Student: The target is the XRE-family helix-turn-helix domain of a DNA-binding transcriptional regulator from Bacillota.

Target sequence: MLVPNELKAARIRGGYSQKKLAQLALLGETSYSKRENGVVPFTINEVSNIAKILNLSSEEIMKIFFNEKVAFDATDKIS

Starting nanobody, numbered sequentially: QVQLVETGGGLVQAGGSLRLSCATSGFTIRIFPLGWYRQAPGKERELVASITNRGYPIYADSVKGRFTISRDNAKNTISLEMNSLKPDDTAVYYCNILGDSPGLEDNWGQGTQVTVSS

This is the structural model for those sequences.
Amino acid sequence: MLVPNELKAARIRGGYSQKKLAQLALLGETSYSKRENGVVPFTINEVSNIAKILNLSSEEIMKIFFNEKVAFDATDKIS
Amino acid sequence: QVQLVETGGGLVQAGGSLRLSCATSGFTIRIFPLGWYRQAPGKERELVASITNRGYPIYADSVKGRFTISRDNAKNTISLEMNSLKPDDTAVYYCNILGDSPGLEDNWGQGTQVTVSS
Repeated sequence: MLVPNELKAARIRGGYSQKKLAQLALLGETSYSKRENGVVPFTINEVSNIAKILNLSSEEIMKIFFNEKVAFDATDKIS
Repeated sequence: QVQLVETGGGLVQAGGSLRLSCATSGFTIRIFPLGWYRQAPGKERELVASITNRGYPIYADSVKGRFTISRDNAKNTISLEMNSLKPDDTAVYYCNILGDSPGLEDNWGQGTQVTVSS
């Protein structure tokens, strides 16, 4: 299940407007907006494309598109 | 002095192949996502393939499995390998940067004509 606010945050962090991201994904801007807002689901291919465009880690993909929480600071737990 | 020059078009029979090339100058393509557009007579220009700055390709459904986009940042070139060509692929093909970068994305080349006979 998509977490819309997490996708929006990832897009903004990547420096992408909805228009630019939609263009790269070969989606209409309105079609992309409906998907980012959770009105229309992404297809599996669209998820894969968005993840590659935004250079998302496996952890980020699970958090954004599958509503899975993971530990973000596991590598810093000793320092 | 941003320039984009498309080459490699021509007349080909259905089922044939062509390889388009786009030479860019006046900027470095390394940081930009890029795309190939086509425009048939009386139609709007449409994006058929894109490629991220990291090299991930994305295709329109109409060309998926038949076209391959690639980039060579060192040579400032973008390529489009077209296989299994159909008459519906007949168009003038253009390359450009993608996104909302005013002043850069407004620089179009003359394009290269691809004509696919049945």

Tutor: All structures and binding outcomes here are computed, not measured.

Student: The first mutant has leucine in place of Arg54 and histidine in place of Tyr56, both in the binder's CDR2. Arg54 rests against the target's Asn55, while Tyr56 hydrogen-bonds to its Asn49 and touches Lys52. Is this deleterious to binding?

Tutor: Yes, it is predicted to be strongly deleterious, and no reliable complex emerges. Shorter side chains may not reach those partners. The starting design remains our reference, the best so far, on which each mutant is built.

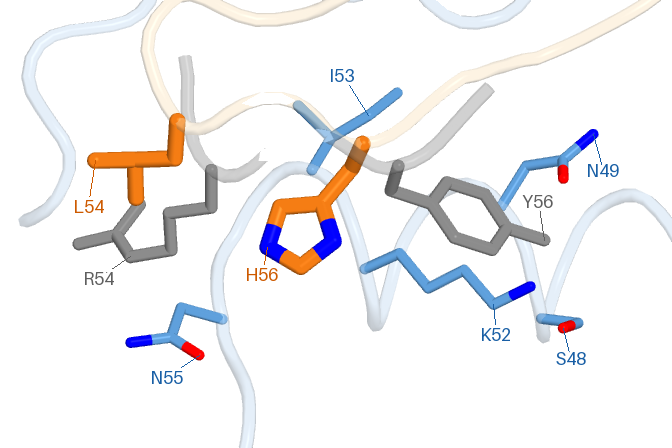
Leucine 54 and histidine 56 near target Asn49, Lys52 and Asn55, with old side chains gray, new ones orange and target residues blue. These views use one predicted model apiece and draw its polar contacts as dashes; the text counts only contacts that most of the models share.

Student: Binder Ile58 lies against target Ala25, Leu26, Asn49 and Ile53, and CDR3's Asp100 hydrogen-bonds to target Ser17. What do asparagine in place of Ile58 and histidine in place of Asp100 do to affinity?

Tutor: They lower predicted affinity sharply. The binder docks differently, with Asn58 against target Phe72 and His100 making no lasting contact. A polar amide probably suits the original, largely hydrophobic patch poorly.

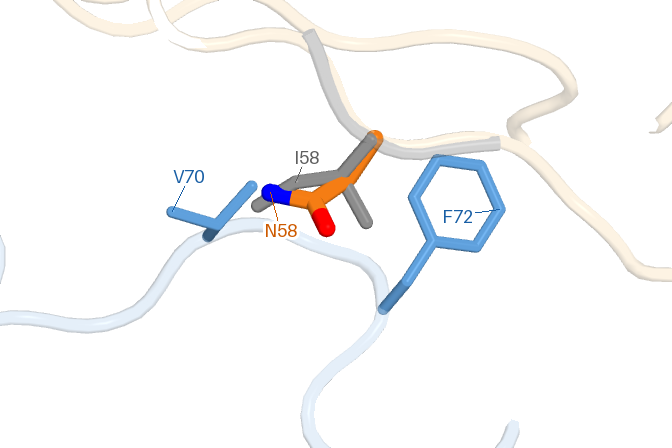
Asparagine 58 near target Val70 and Phe72, with the old binder overlaid on the new pose.

Student: Binder Ser50 touches target Leu24 and hydrogen-bonds to its backbone. What is the expected effect of methionine in place of Ser50, with serine in place of Ile58?

Tutor: They are expected to diminish binding. The pose shifts, putting both residues against target Phe72 and Met50 against Ala71 too. Losing both a hydroxyl and a hydrophobic contact may undermine the original site.

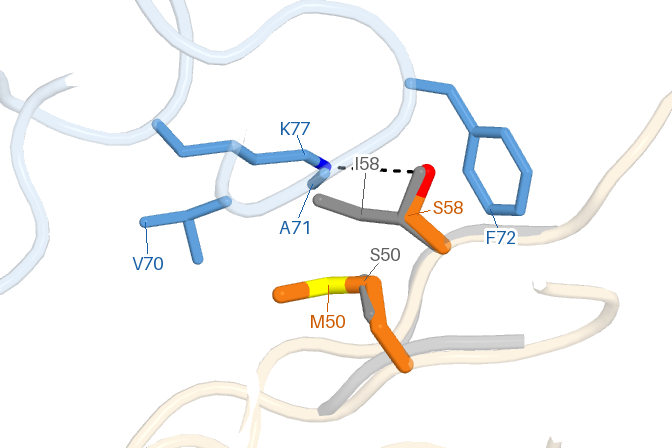
Methionine 50 and serine 58 near target Ala71 and Phe72, with the old binder overlaid on the new pose.

Student: Is valine in place of Ile58 deleterious, alongside aspartate in place of Ser101, a CDR3 residue with no stable target contact?

Tutor: No, the pair is predicted to be highly advantageous and becomes the reference. Val58 meets target Leu24, Ala25, Leu26 and Asn49, and Asp101 forms a salt bridge with Lys20. Binder Thr52 also gains contact with Leu24, and Tyr56 with Ile53. A slightly smaller hydrophobe may let CDR2 settle while the acid complements the lysine, but their contributions cannot be separated.

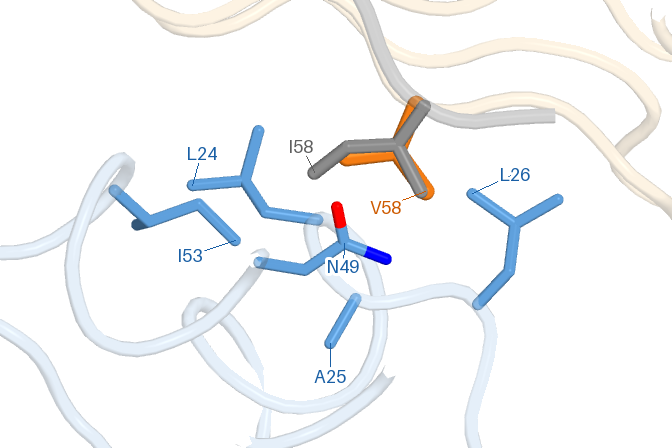
Valine 58 among target Leu24, Ala25, Leu26, Asn49 and Ile53.

Student: What does alanine in place of Ser50 do to affinity, together with leucine in place of Ile51, which only grazes target Leu24?

Tutor: Predicted affinity falls steeply, with no dependable pose. Alanine lacks the hydroxyl that can bond to Leu24's backbone, though the neighboring change could also disturb CDR2.

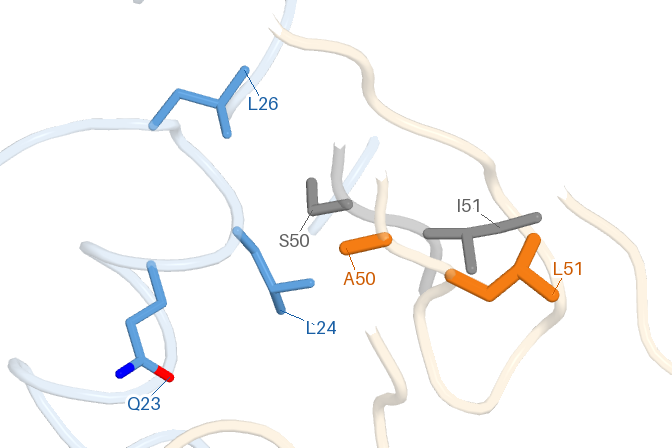
Alanine 50 and leucine 51 near target Gln23, Leu24 and Leu26.

Student: The backbone of CDR3's Gly99 hydrogen-bonds to target Gln23. What should we expect from proline in place of Gly99 and tyrosine in place of Arg54?

Tutor: Much weaker predicted binding. Tyr54 only skims target Tyr16, Ile53 and Asn55, Pro99 brushes Lys20 and Gln23, and framework Leu47 loses its contact with Gln23. Proline restricts the backbone and has no amide hydrogen, which may explain the missing bond.

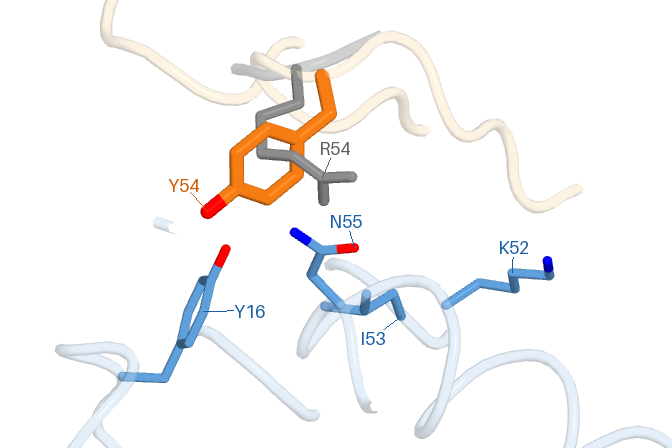
Tyrosine 54 near target Tyr16, Lys52, Ile53 and Asn55.

Student: Are tryptophan in place of Ser50 and aspartate in place of Gly99 deleterious? Both old residues make hydrogen bonds with the target.

Tutor: Yes, severely so in the prediction, which finds no convincing complex. Either change could crowd a close approach to target Gln23 and Leu24.

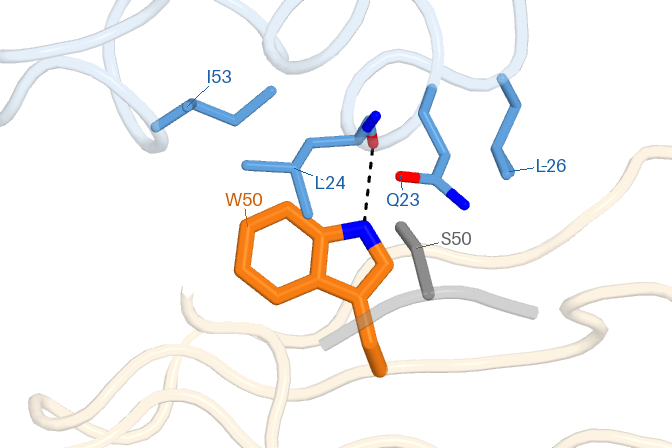
Tryptophan 50 near target Gln23, Leu24, Leu26 and Ile53.

Student: CDR3's Leu98 sits against target Gln23 and Leu24. What does isoleucine in place of Leu98 do, with tyrosine in place of Ser50?

Tutor: The pair greatly lowers predicted affinity and leaves the pose uncertain. Tyrosine keeps a hydroxyl but holds it much farther out, and isoleucine branches nearer the backbone, so shape may matter as much as chemical class.

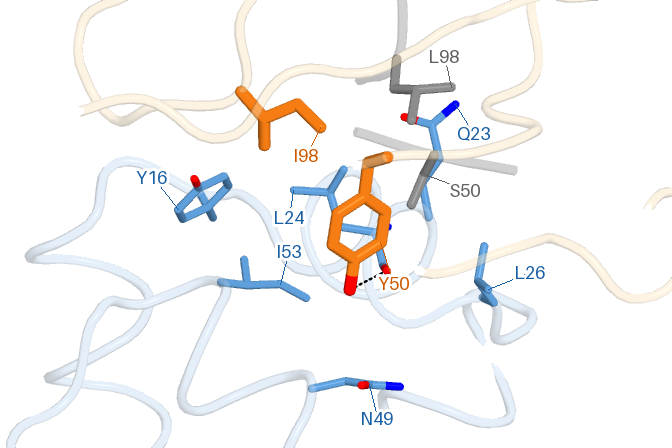
Tyrosine 50 and isoleucine 98 near target Gln23, Leu24 and Leu26.

Student: In the reference, binder Glu105 forms a salt bridge with target Lys19. What is expected of aspartate in place of Glu105 and histidine in place of Leu98?

Tutor: They are expected to diminish binding greatly, and no trustworthy pose appears. Aspartate keeps the charge but may fall short of the lysine, while histidine brings polarity next to target Leu24.

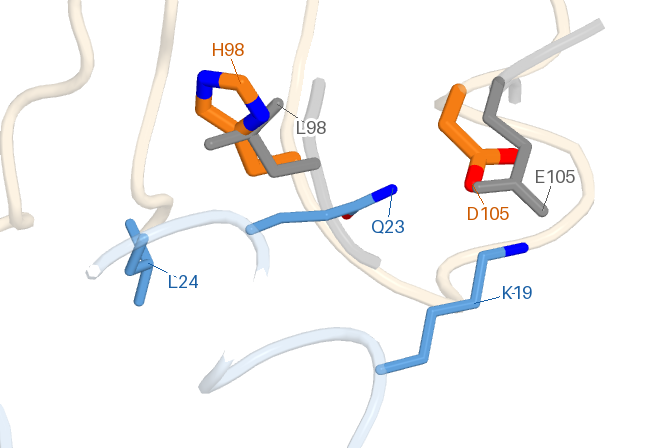
Histidine 98 and aspartate 105 near target Lys19, Gln23 and Leu24.

Student: Tyr56 now spans target Asn49, Lys52 and Ile53, and Asp100 touches Lys19. Are glutamate in place of Tyr56 and arginine in place of Asp100 deleterious?

Tutor: Yes, the predicted loss is large, without a settled complex. Glutamate might seem to suit Lys52, but it gives up the ring's broad surface, and arginine could repel Lys19.

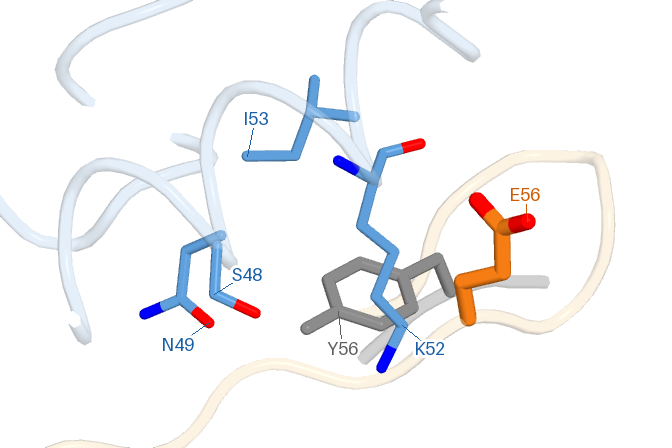
Glutamate 56 near target Asn49, Lys52 and Ile53.

Student: Binder Tyr59 makes glancing contact with target Leu26. What do asparagine in place of Tyr59 and leucine in place of Gly99 do to affinity?

Tutor: They lower it substantially in the prediction. Asn59 still grazes Leu26, and Asp100 gains contact with target Lys20, but Leu99 only brushes Gln23, without the backbone bond. The loop may need glycine's small size or flexibility there.

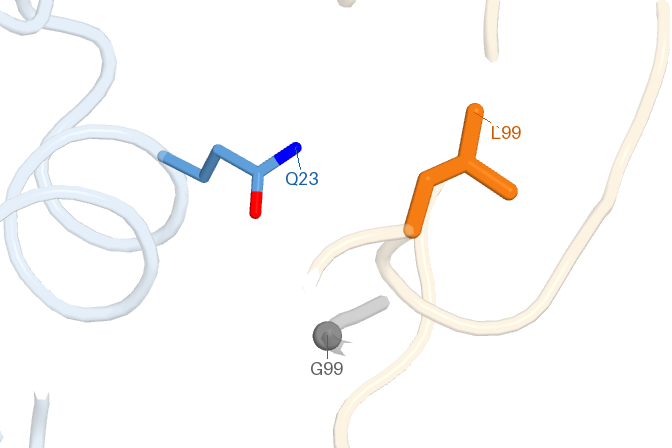
Leucine 99 near target Gln23, with the old binder overlaid on the new pose.

Student: What is the expected effect of tyrosine in place of Ile51 and histidine in place of Arg54, residues bordering target Leu24 and Asn55 respectively?

Tutor: Binding is expected to drop markedly, and no pose is credible. Histidine lacks arginine's reach, and a bulky ring at 51 might distort CDR2.

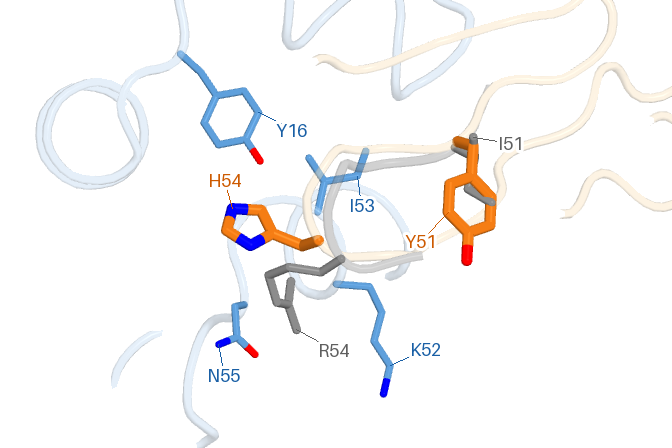
Tyrosine 51 and histidine 54 near target Tyr16, Ile53 and Asn55, with the mutant overlaid on the reference pose.

Student: CDR1's Pro33 contacts target Lys20 and Leu24, and Thr52 contacts Leu24 and Ile53. Are phenylalanine in place of Pro33 and glycine in place of Thr52 deleterious?

Tutor: Yes, they are predicted to be very deleterious. Phe33 keeps both partners and adds target Tyr16, but Gly52 scarcely reaches Leu24 and loses Ile53. The added contact may not repay the gap left by threonine, or the lost rigidity of proline.

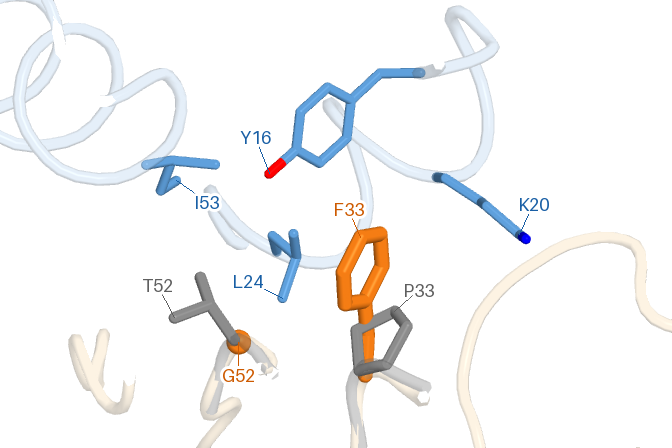
Phenylalanine 33 and glycine 52 near target Tyr16, Lys20, Leu24 and Ile53.

Student: What does serine in place of Asp101, the partner of target Lys20, do alongside proline in place of Gly99?

Tutor: Predicted affinity drops a long way. Pro99 leans on target Lys19 and Gln23 without the hydrogen bond, and Ser101 hardly meets Lys20. With two polar links gone, either loss could be responsible.

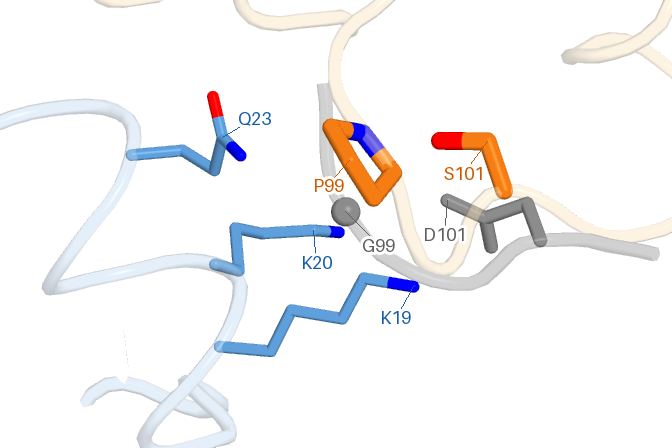
Proline 99 and serine 101 near target Lys19, Lys20 and Gln23.

Student: What should we expect from arginine in place of Tyr56, beside target Asn49 and Lys52, and valine in place of Leu98, beside Gln23 and Leu24?

Tutor: A large expected loss, with no well-defined complex. Arginine, like histidine and glutamate, may fail to reproduce tyrosine's combination of ring and hydroxyl, and valine may be too short to cover Leu24.

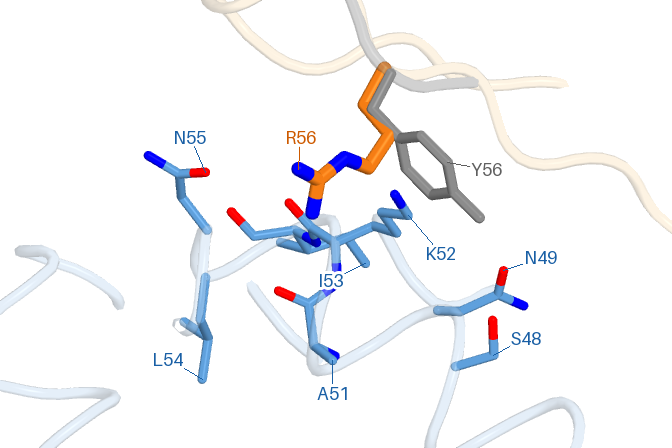
Arginine 56 near target Asn49, Lys52 and Ile53, with the mutant overlaid on the reference pose.

Student: Are glycine in place of Pro33 and tyrosine in place of Gly99 deleterious? The old residues meet target Lys20, Gln23 and Leu24 between them.

Tutor: Yes, predicted binding suffers heavily. Gly33 keeps only a faint contact with Leu24, and Tyr99 lies against Lys20 instead of bonding to Gln23. This again suggests that a side chain at 99 is hard to accommodate.

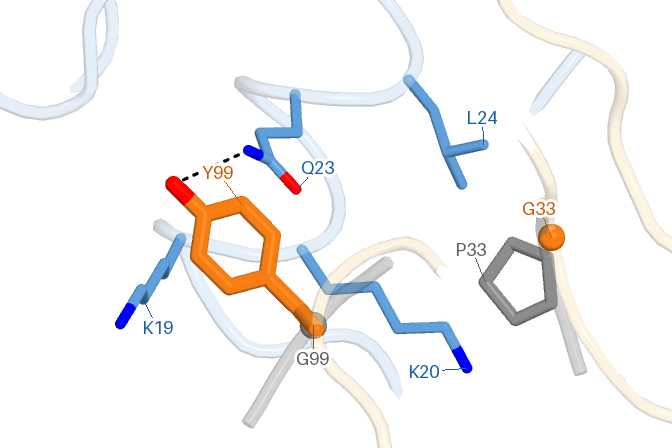
Glycine 33 and tyrosine 99 near target Lys20, Gln23 and Leu24.

Student: In CDR1, neither Ile31 nor Leu34 holds a stable contact with the target. What do serine in place of Ile31 and phenylalanine in place of Leu34 do to affinity?

Tutor: They raise predicted affinity, and this mutant becomes the reference. Neither new residue has a lasting target contact, so their contacts do not explain the gain. An indirect effect on loop shape is possible.

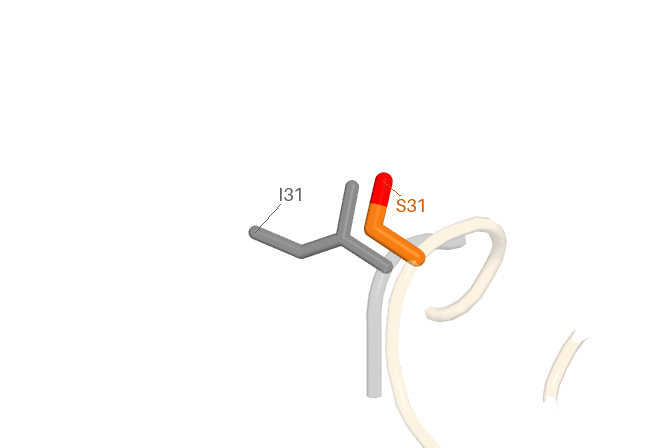
Serine 31, with no target residue close enough to be drawn.

Student: Arg54 now hydrogen-bonds to the backbone of target Lys52 and Ile53, besides touching Asn55. What is expected of isoleucine in place of Arg54, with methionine in place of Thr52?

Tutor: They are expected to diminish binding considerably. Met52 keeps threonine's partners, Leu24 and Ile53, but Ile54 has no stable contact. Binder Val58 regains contact with Leu24 while Leu98 loses it. Arginine's long hydrogen-bond donor probably suits backbone carbonyls at this helix end, which isoleucine cannot bond to.

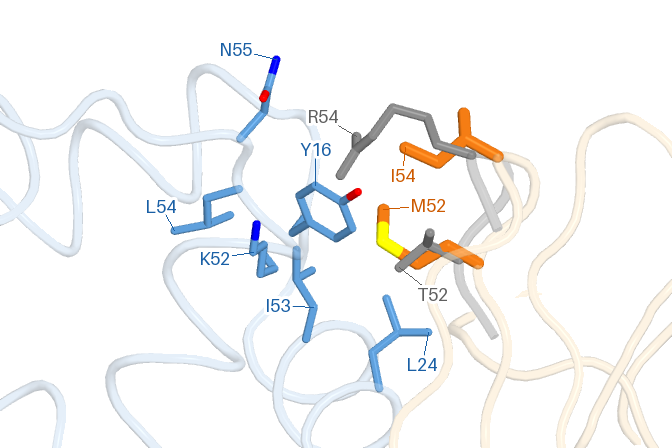
Methionine 52 and isoleucine 54 near target Leu24, Lys52, Ile53 and Asn55.

Student: Val58 contacts target Ala25, Leu26 and Asn49, and Asp100 hydrogen-bonds to Ser17. Are phenylalanine in place of Val58 and isoleucine in place of Asp100 deleterious?

Tutor: Yes, strongly in the prediction, and no reliable pose remains. The ring may overfill a site that takes valine or isoleucine, and the side chain at 100 can no longer bond to Ser17.

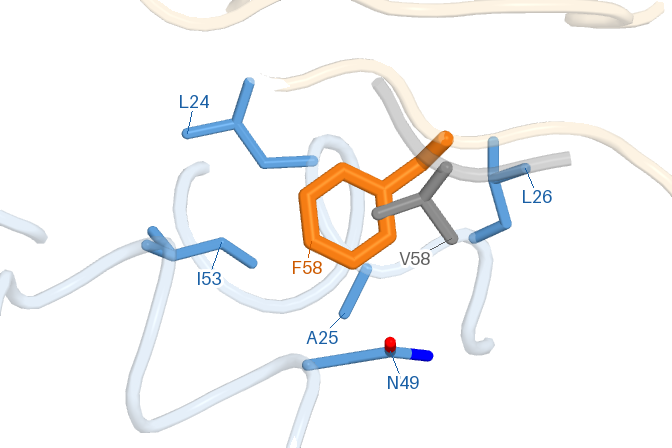
Phenylalanine 58 near target Leu24, Ala25, Leu26, Asn49 and Ile53.

Student: Which design is best overall?

Tutor: The one carrying Ser31, Phe34, Val58 and Asp101. It is predicted to bind far better than the start, with a confidently modelled interface.

Its sequence: QVQLVETGGGLVQAGGSLRLSCATSGFTIRSFPFGWYRQAPGKERELVASITNRGYPVYADSVKGRFTISRDNAKNTISLEMNSLKPDDTAVYYCNILGDDPGLEDNWGQGTQVTVSS

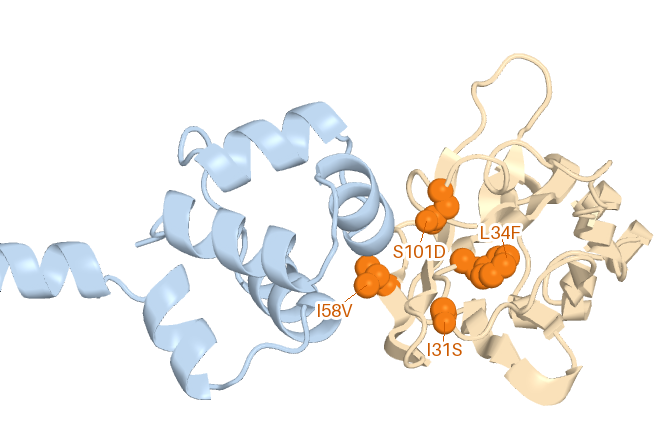
The final complex, with the target pale blue, the binder pale orange and side chains that differ from the start as orange spheres.

Student: What does this target want from a binder?

Tutor: The predictions favor compact, nonpolar contact around target Leu24, Ala25, Leu26 and Ile53, supplied by binder Pro33, Leu47, Thr52, Val58 and Leu98. They favor a small hydroxyl at 50 for Leu24's backbone, glycine at 99 for Gln23, tyrosine at 56 for Asn49, and arginine at 54 for the backbone of Lys52 and Ile53.

Acids suit the edge: binder Asp100 meets target Ser17, and Glu105 pairs with Lys19. Asp101 arrives with a salt bridge to Lys20, though that is not among the final design's main contacts.

Since every change comes paired, individual preferences remain inferences. The predictions argue against bulk at 50, polar or aromatic residues at 58, any side chain at 99, and giving up Arg54, Tyr56, Leu98 or the CDR3 acids.